A two-helix minibinder for the flagellar repressor FlbT

The target was the flagellar biosynthesis repressor FlbT from Rhodobacterales.

Target sequence: MALRLTLKPNEKIVINGCVIRNADRRQMLTIENHADIVRGVDLLDEGEAGSPVKNVYFFIQTALLTPAVRDELIPVIHKDLAKLVPVFHEEIGGHIFEAANHVSCRDFYKAMRALRPLIQYEARLLDMLQGKSDDAQVSAAAE

Starting binder sequence: SKEFERAYKKQDELFAIVVDTIKELGKAVKDGDKKATKKAKKELSKALKKWYKANKVVMKIMKQ

All structures and binding effects described here, however plausible, were computed rather than measured.

Round 1 tried K41A+W51N. Binder K41 lay against target M128 and L129 and paired with D135, while binder W51 covered target G50, S51, P52 and N55. Computed against the starting design, the pair was strongly negative for binding. No reliable pose emerged; losing the broad tryptophan ring was a plausible cause.

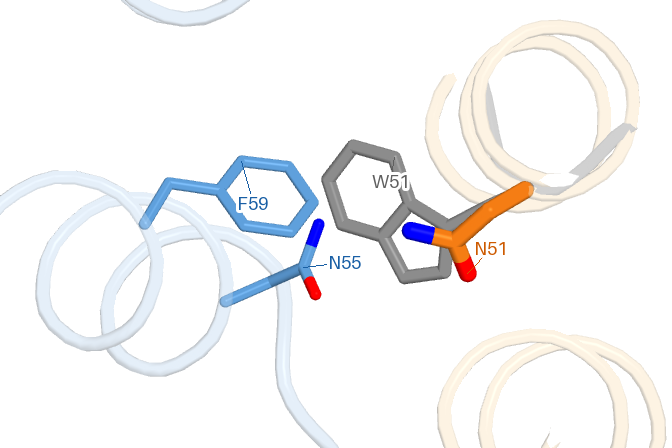
W51N near target N55 and F59, with the old binder overlaid on the new pose, the old side chain gray, the new one orange and target residues blue. Dashes in these pictures mark polar contacts in a single prediction; some don't hold up in repeat predictions, and the text doesn't count them.

Round 2 tried Y8N+W51N, again replacing the tryptophan. Binder Y8 touched target V76 and K79 and hydrogen-bonded to D80 and K83. Should the binder carry both edits, its affinity was predicted to fall. The pose was uncertain, perhaps because small amides could not replace two aromatic surfaces.

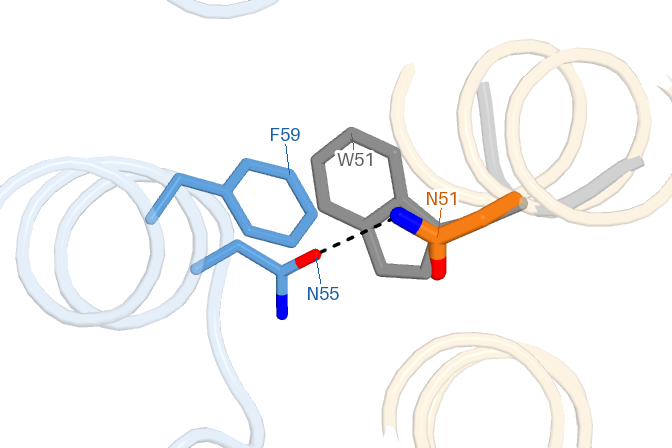
W51N near target N55 and F59, with the old binder overlaid.

Round 3 tried Y8K+F15W. Binder Y8 bonded to target D80, and binder F15 rested on target P52, K83 and L84. When the pair was modeled, the complex was essentially unaffected, and the starting design stayed. K8 formed a salt bridge with target D80, while W15 kept target P52 and K83 and reached V87. Each replacement apparently did enough of its predecessor's job.

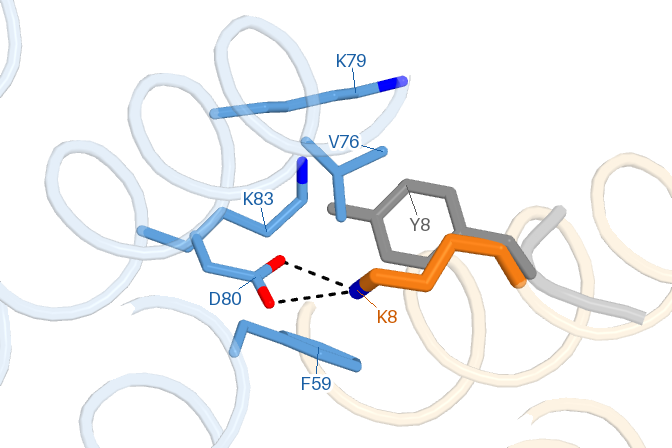
Y8K among target F59, V76, K79, D80 and K83.

Round 4 tried F15Y+N55Y. Binder F15 sat beside target L84, and binder N55 hydrogen-bonded to the target's A49 backbone and its N55. The computed effect on binding, relative to the start, was strongly negative. The binder could not be placed reliably; a buried hydroxyl at 15 or a rigid ring at 55 may have fitted poorly.

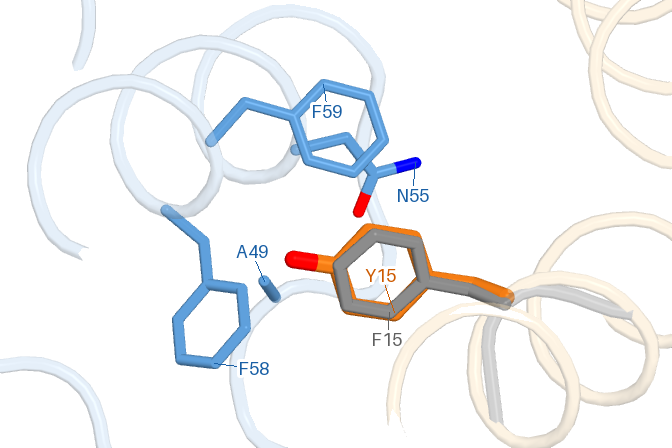
F15Y with target A49, N55, F58 and F59, with the old binder overlaid.

Round 5 tried F15I+V58D, replacing the ring on target P52 and a valine that grazed target F59. With these edits, affinity was predicted to fall sharply. No dependable contacts were available, but ring loss and a charge beside a hydrophobic residue were both possible penalties.

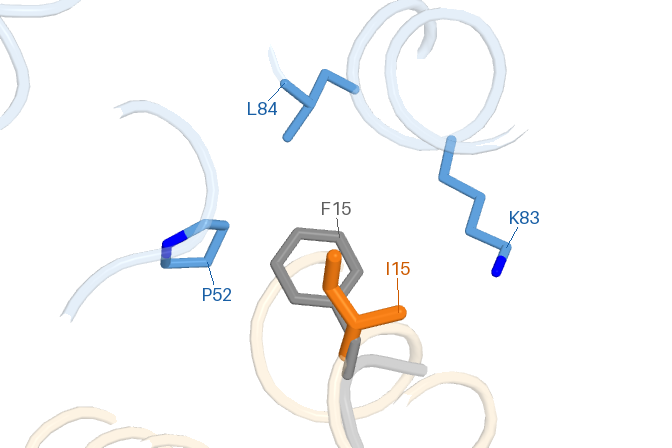
F15I beside target P52, K83 and L84.

Round 6 tried Y52R+N55R. Binder Y52 leaned on target G50, and binder N55 bonded to target A49 and N55. When the pair was modeled, the complex was greatly stabilized, and this design became the current lead. R52 hydrogen-bonded to the target's G50 backbone, while R55 kept both earlier bonds and added one to the target's E46 backbone. Long hydrogen-bond donors probably suited the exposed carbonyls around this loop, though neither edit was tested alone.

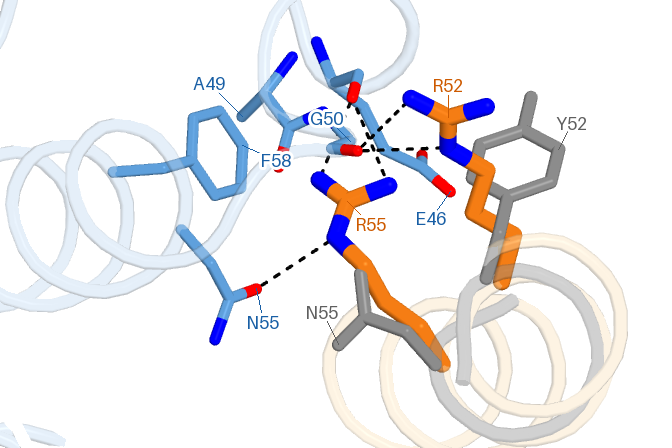
Y52R+N55R with target E46, A49, G50, N55 and F58.

Round 7 tried F4I+F15V+K23R+R52A. On the target, F4's partners were E72 and V76, and F15's were P52, D80 and K83; binder K23 grazed target P86, and binder R52 bonded to target G50. Computed against the current lead, the set was strongly negative for binding. No trustworthy pose remained, though removing two rings and a backbone bond could have explained the loss.

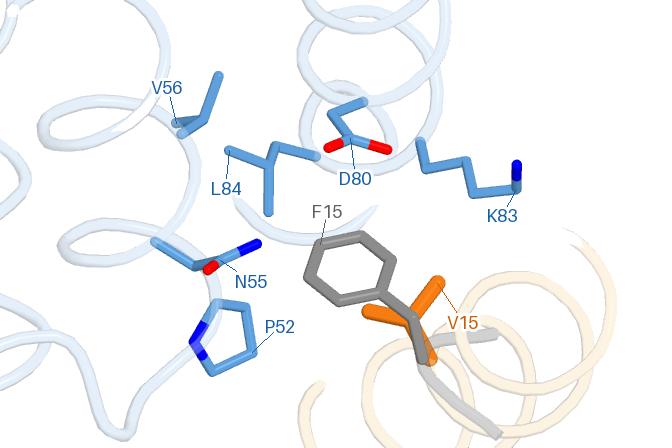
F15V among target P52, D80, K83 and L84.

Round 8 tried Q11Y+V19L. Binder Q11 scarcely reached target N55, and binder V19 touched target V87. Should the binder carry both, its affinity was predicted to rise, and they joined the current lead. Y11 lay against target F59 and hydrogen-bonded to N55 and D80, while L19 met target P52, K83, L84 and V87. Tyrosine's ring and hydroxyl plausibly suited this partly polar surface, although the credit could not be divided.

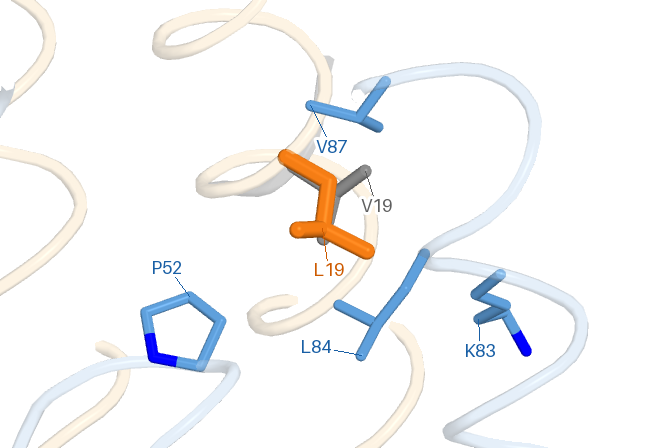
V19L beside target P52, K83, L84 and V87.

Round 9 tried Y8K+R55A. Binder Y8 touched target V76, K79 and D80, and binder R55 bonded to target E46, A49 and N55. When the pair was modeled, the complex was destabilized. K8 sat near the like-charged target K79, and A55 only brushed target N55. Since Y8K had been tolerated in another setting, the lost arginine bonds were the likelier cause.

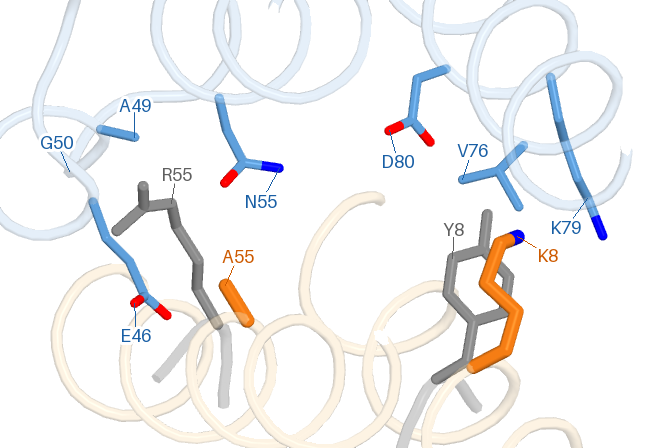
Y8K+R55A with target E46, A49, N55, V76, K79 and D80.

Round 10 tried A16L+L44R. Binder A16 grazed target K83, and binder L44 rested on target L129. Computed against the current lead, the pair was negative for binding. L16 settled against target K83, but R44 left target L129 and only skimmed L126 and Q130. A charged group may have been ill suited to that leucine-rich patch.

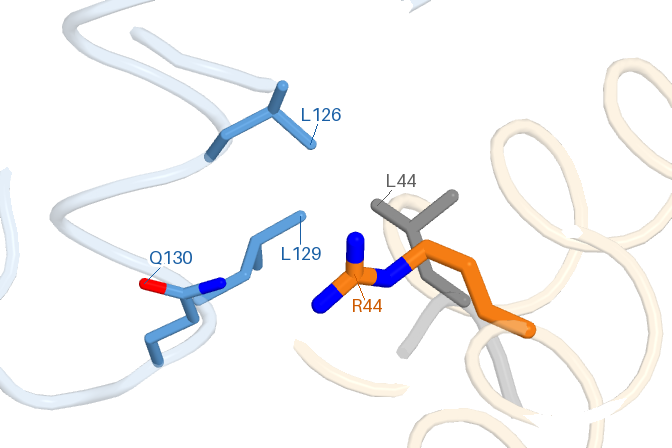
L44R near target L126, L129 and Q130.

Round 11 tried I22L+G26D+K30R+K41A. Binder I22 touched target P52 and V87, binder G26 and K30 had no steady partners, and binder K41 met target M128 and L129, bonding to the former's backbone. With all four edits, affinity was predicted to rise, and they were carried forward. L22 added target F88, D26 hydrogen-bonded to target Y121, R30 bonded to target H89, and A41 still touched target M128 and L129. The gain probably came from extending the interface along the binder's first helix.

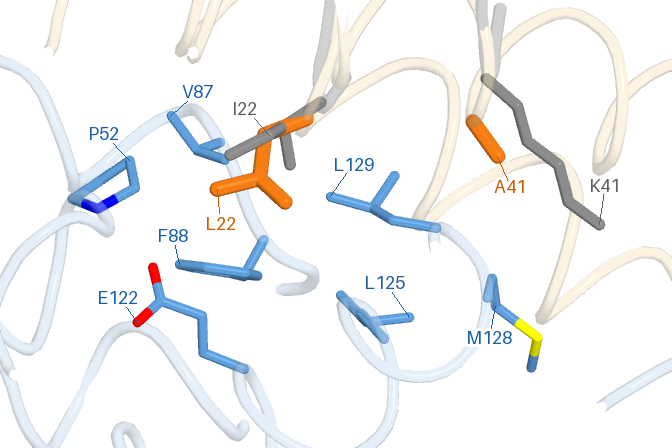
I22L+K41A with target P52, V87, F88, L125, M128 and L129.

Round 12 tried F4D+V57I. Binder F4 touched target V76, while binder V57 had no lasting contact. When the pair was modeled, the complex was about as stable, and the current lead stayed. Neither new residue engaged the target, suggesting that F4 was peripheral. Binder Y8 and Y11 also lost their bonds to target D80 at no evident cost.

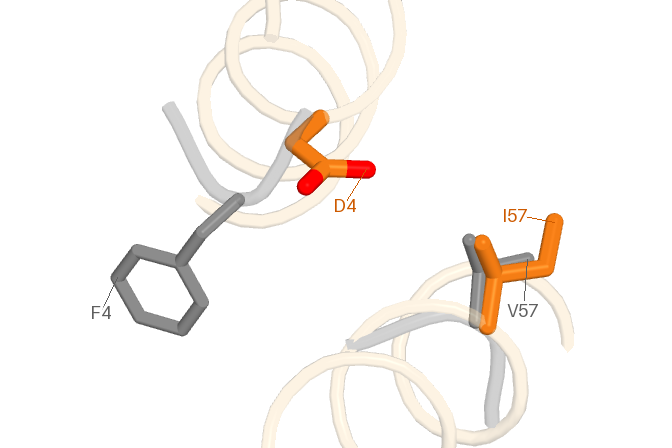
F4D+V57I with the old binder overlaid and no target residue near enough to draw.

Round 13 tried K9A+K63R. Binder K9 had no steady partner, and binder K63 formed a salt bridge with target E46. Computed against the current lead, the pair was flat for binding and was not kept. A9 stayed clear of the target and R63 retained the bridge, so the exchange was probably like for like.

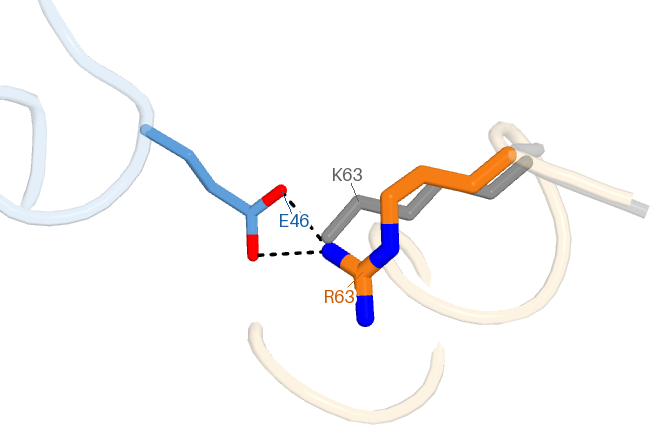
K63R beside target E46.

Round 14 tried K38E+K50R, at two binder lysines without persistent target contacts. Should the binder carry both, its affinity was expected to hold steady, and the current lead remained. Neither replacement found a partner, which probably explained why even a charge reversal was tolerated.

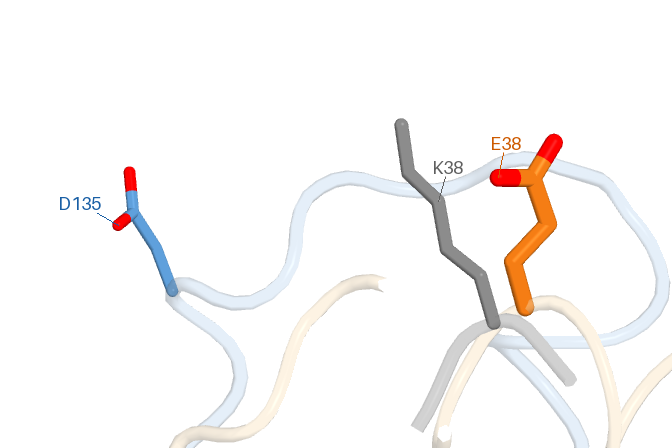
K38E with target D135.

Round 15 tried L19Y+K23R+D26P+K63L. Binder L19 touched target P52, K83 and V87, sharing the last with binder K23; binder D26 engaged target Y121 and L125, and binder K63 paired with target E46. When the set was modeled, the complex was greatly destabilized. Y19 shifted to target P86 and V87, R23 and L63 made only glancing contacts, and P26 lost target Y121. Proline may also have distorted the helix, since neighboring binder residues lost contacts too.

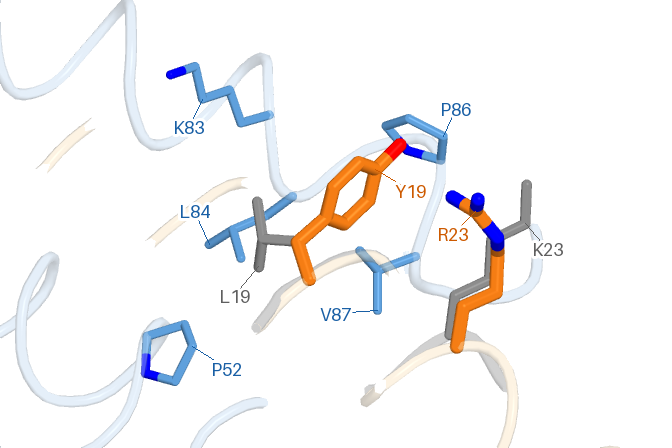
L19Y+K23R near target P52, K83, L84, P86 and V87.

Round 16 tried L19P+D26L, replacing the leucine on target P52, K83 and V87 and the aspartate bonded to target Y121. Computed against the current lead, the pair was strongly negative for binding. P19 touched target K83 and L84, and L26 touched target V87 and L125. A mid-helix proline, the missing hydrogen bond, or both were likely responsible.

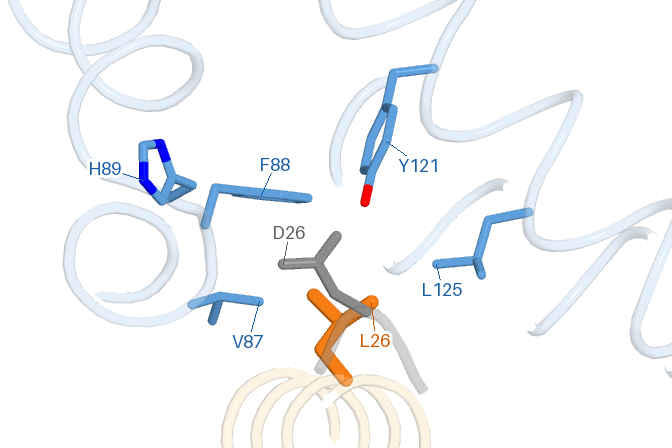
D26L among target V87, F88, H89, Y121 and L125.

Round 17 tried S1R+F4N+M59Y+K63Y. Binder S1 had no partner, F4 touched target V76, binder M59 lay across target E46, F58 and F59, and binder K63 paired with target E46. With these edits, affinity was predicted to fall. R1 and N4 made no steady contact, Y59 lost target F59, and Y63 traded the salt bridge for target F58 and T62. As F4 had seemed dispensable, the tyrosines were the likelier cause.

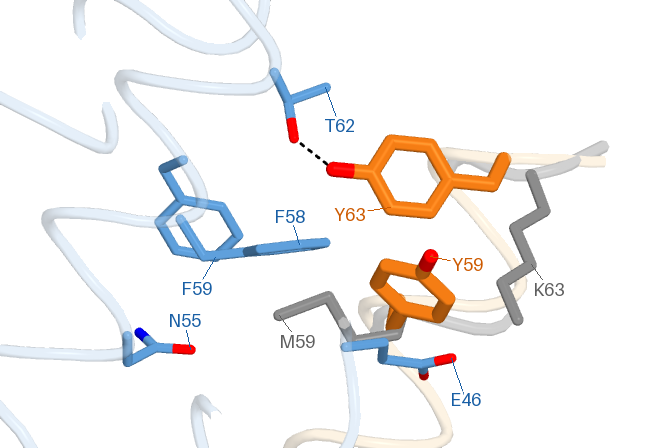
M59Y+K63Y with target E46, N55, F58, F59 and T62.

Round 18 tried L19A+L44A. Binder L19 rested on target P52, K83 and V87, and binder L44 on target L129. When the pair was modeled, the complex was essentially unaffected, and the current lead stayed. Both alanines hardly reached the target. New contacts from binder Y11, F15 and A16 may have compensated, and neither leucine appeared essential.

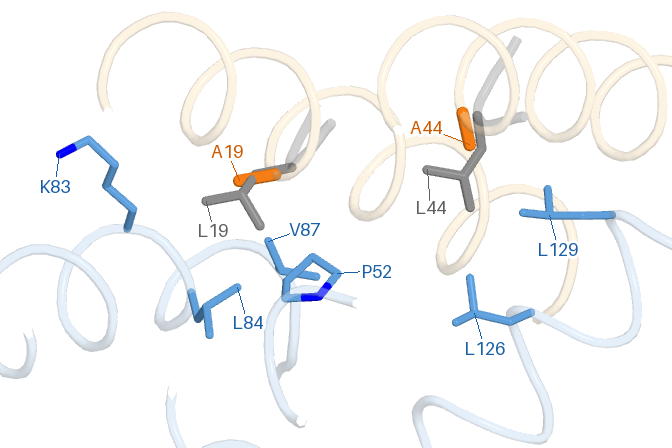
L19A+L44A with target P52, K83, L84, V87, L126 and L129.

The best design came from round 11. It carried Q11Y+V19L+I22L+G26D+K30R+K41A+Y52R+N55R and was predicted to bind far better than the start, with a confidently modeled interface.

Final binder sequence: SKEFERAYKKYDELFAIVLDTLKELDKAVRDGDKKATKKAAKELSKALKKWRKARKVVMKIMKQ

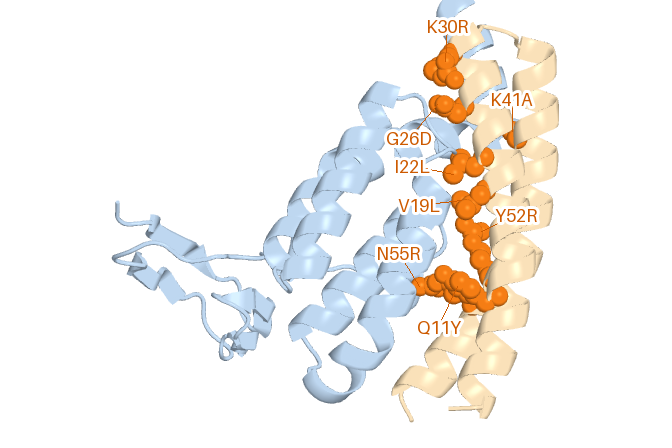
The final complex, with the target pale blue, the binder pale orange and side chains that differ from the start as orange spheres.

The predictions favored an aromatic center, with binder F15 against target P52 and K83, binder W51 over target G50 and S51, and binder Y11 between target N55, F59 and D80. Every design lacking a ring at 15 or 51 fared worse, though always alongside other edits. Nearby, they favored arginines at binder 52 and 55, donating hydrogen bonds to the target backbone at E46, A49 and G50. They also favored, as a group, binder L22, D26, R30 and A41, which met target F88, Y121, H89 and M128 respectively. More tentatively, they preferred a flexible hydrophobic side chain at binder 59 and a positive one at 63, facing target E46.

Binder positions 4, 9, 38, 50 and 57 tolerated change, and 19 and 44 accepted alanine. Judging from combined edits, the predictions argued against proline in the first helix, charge at 44 or 58 beside hydrophobic target surface, and alanine or tyrosine at 55.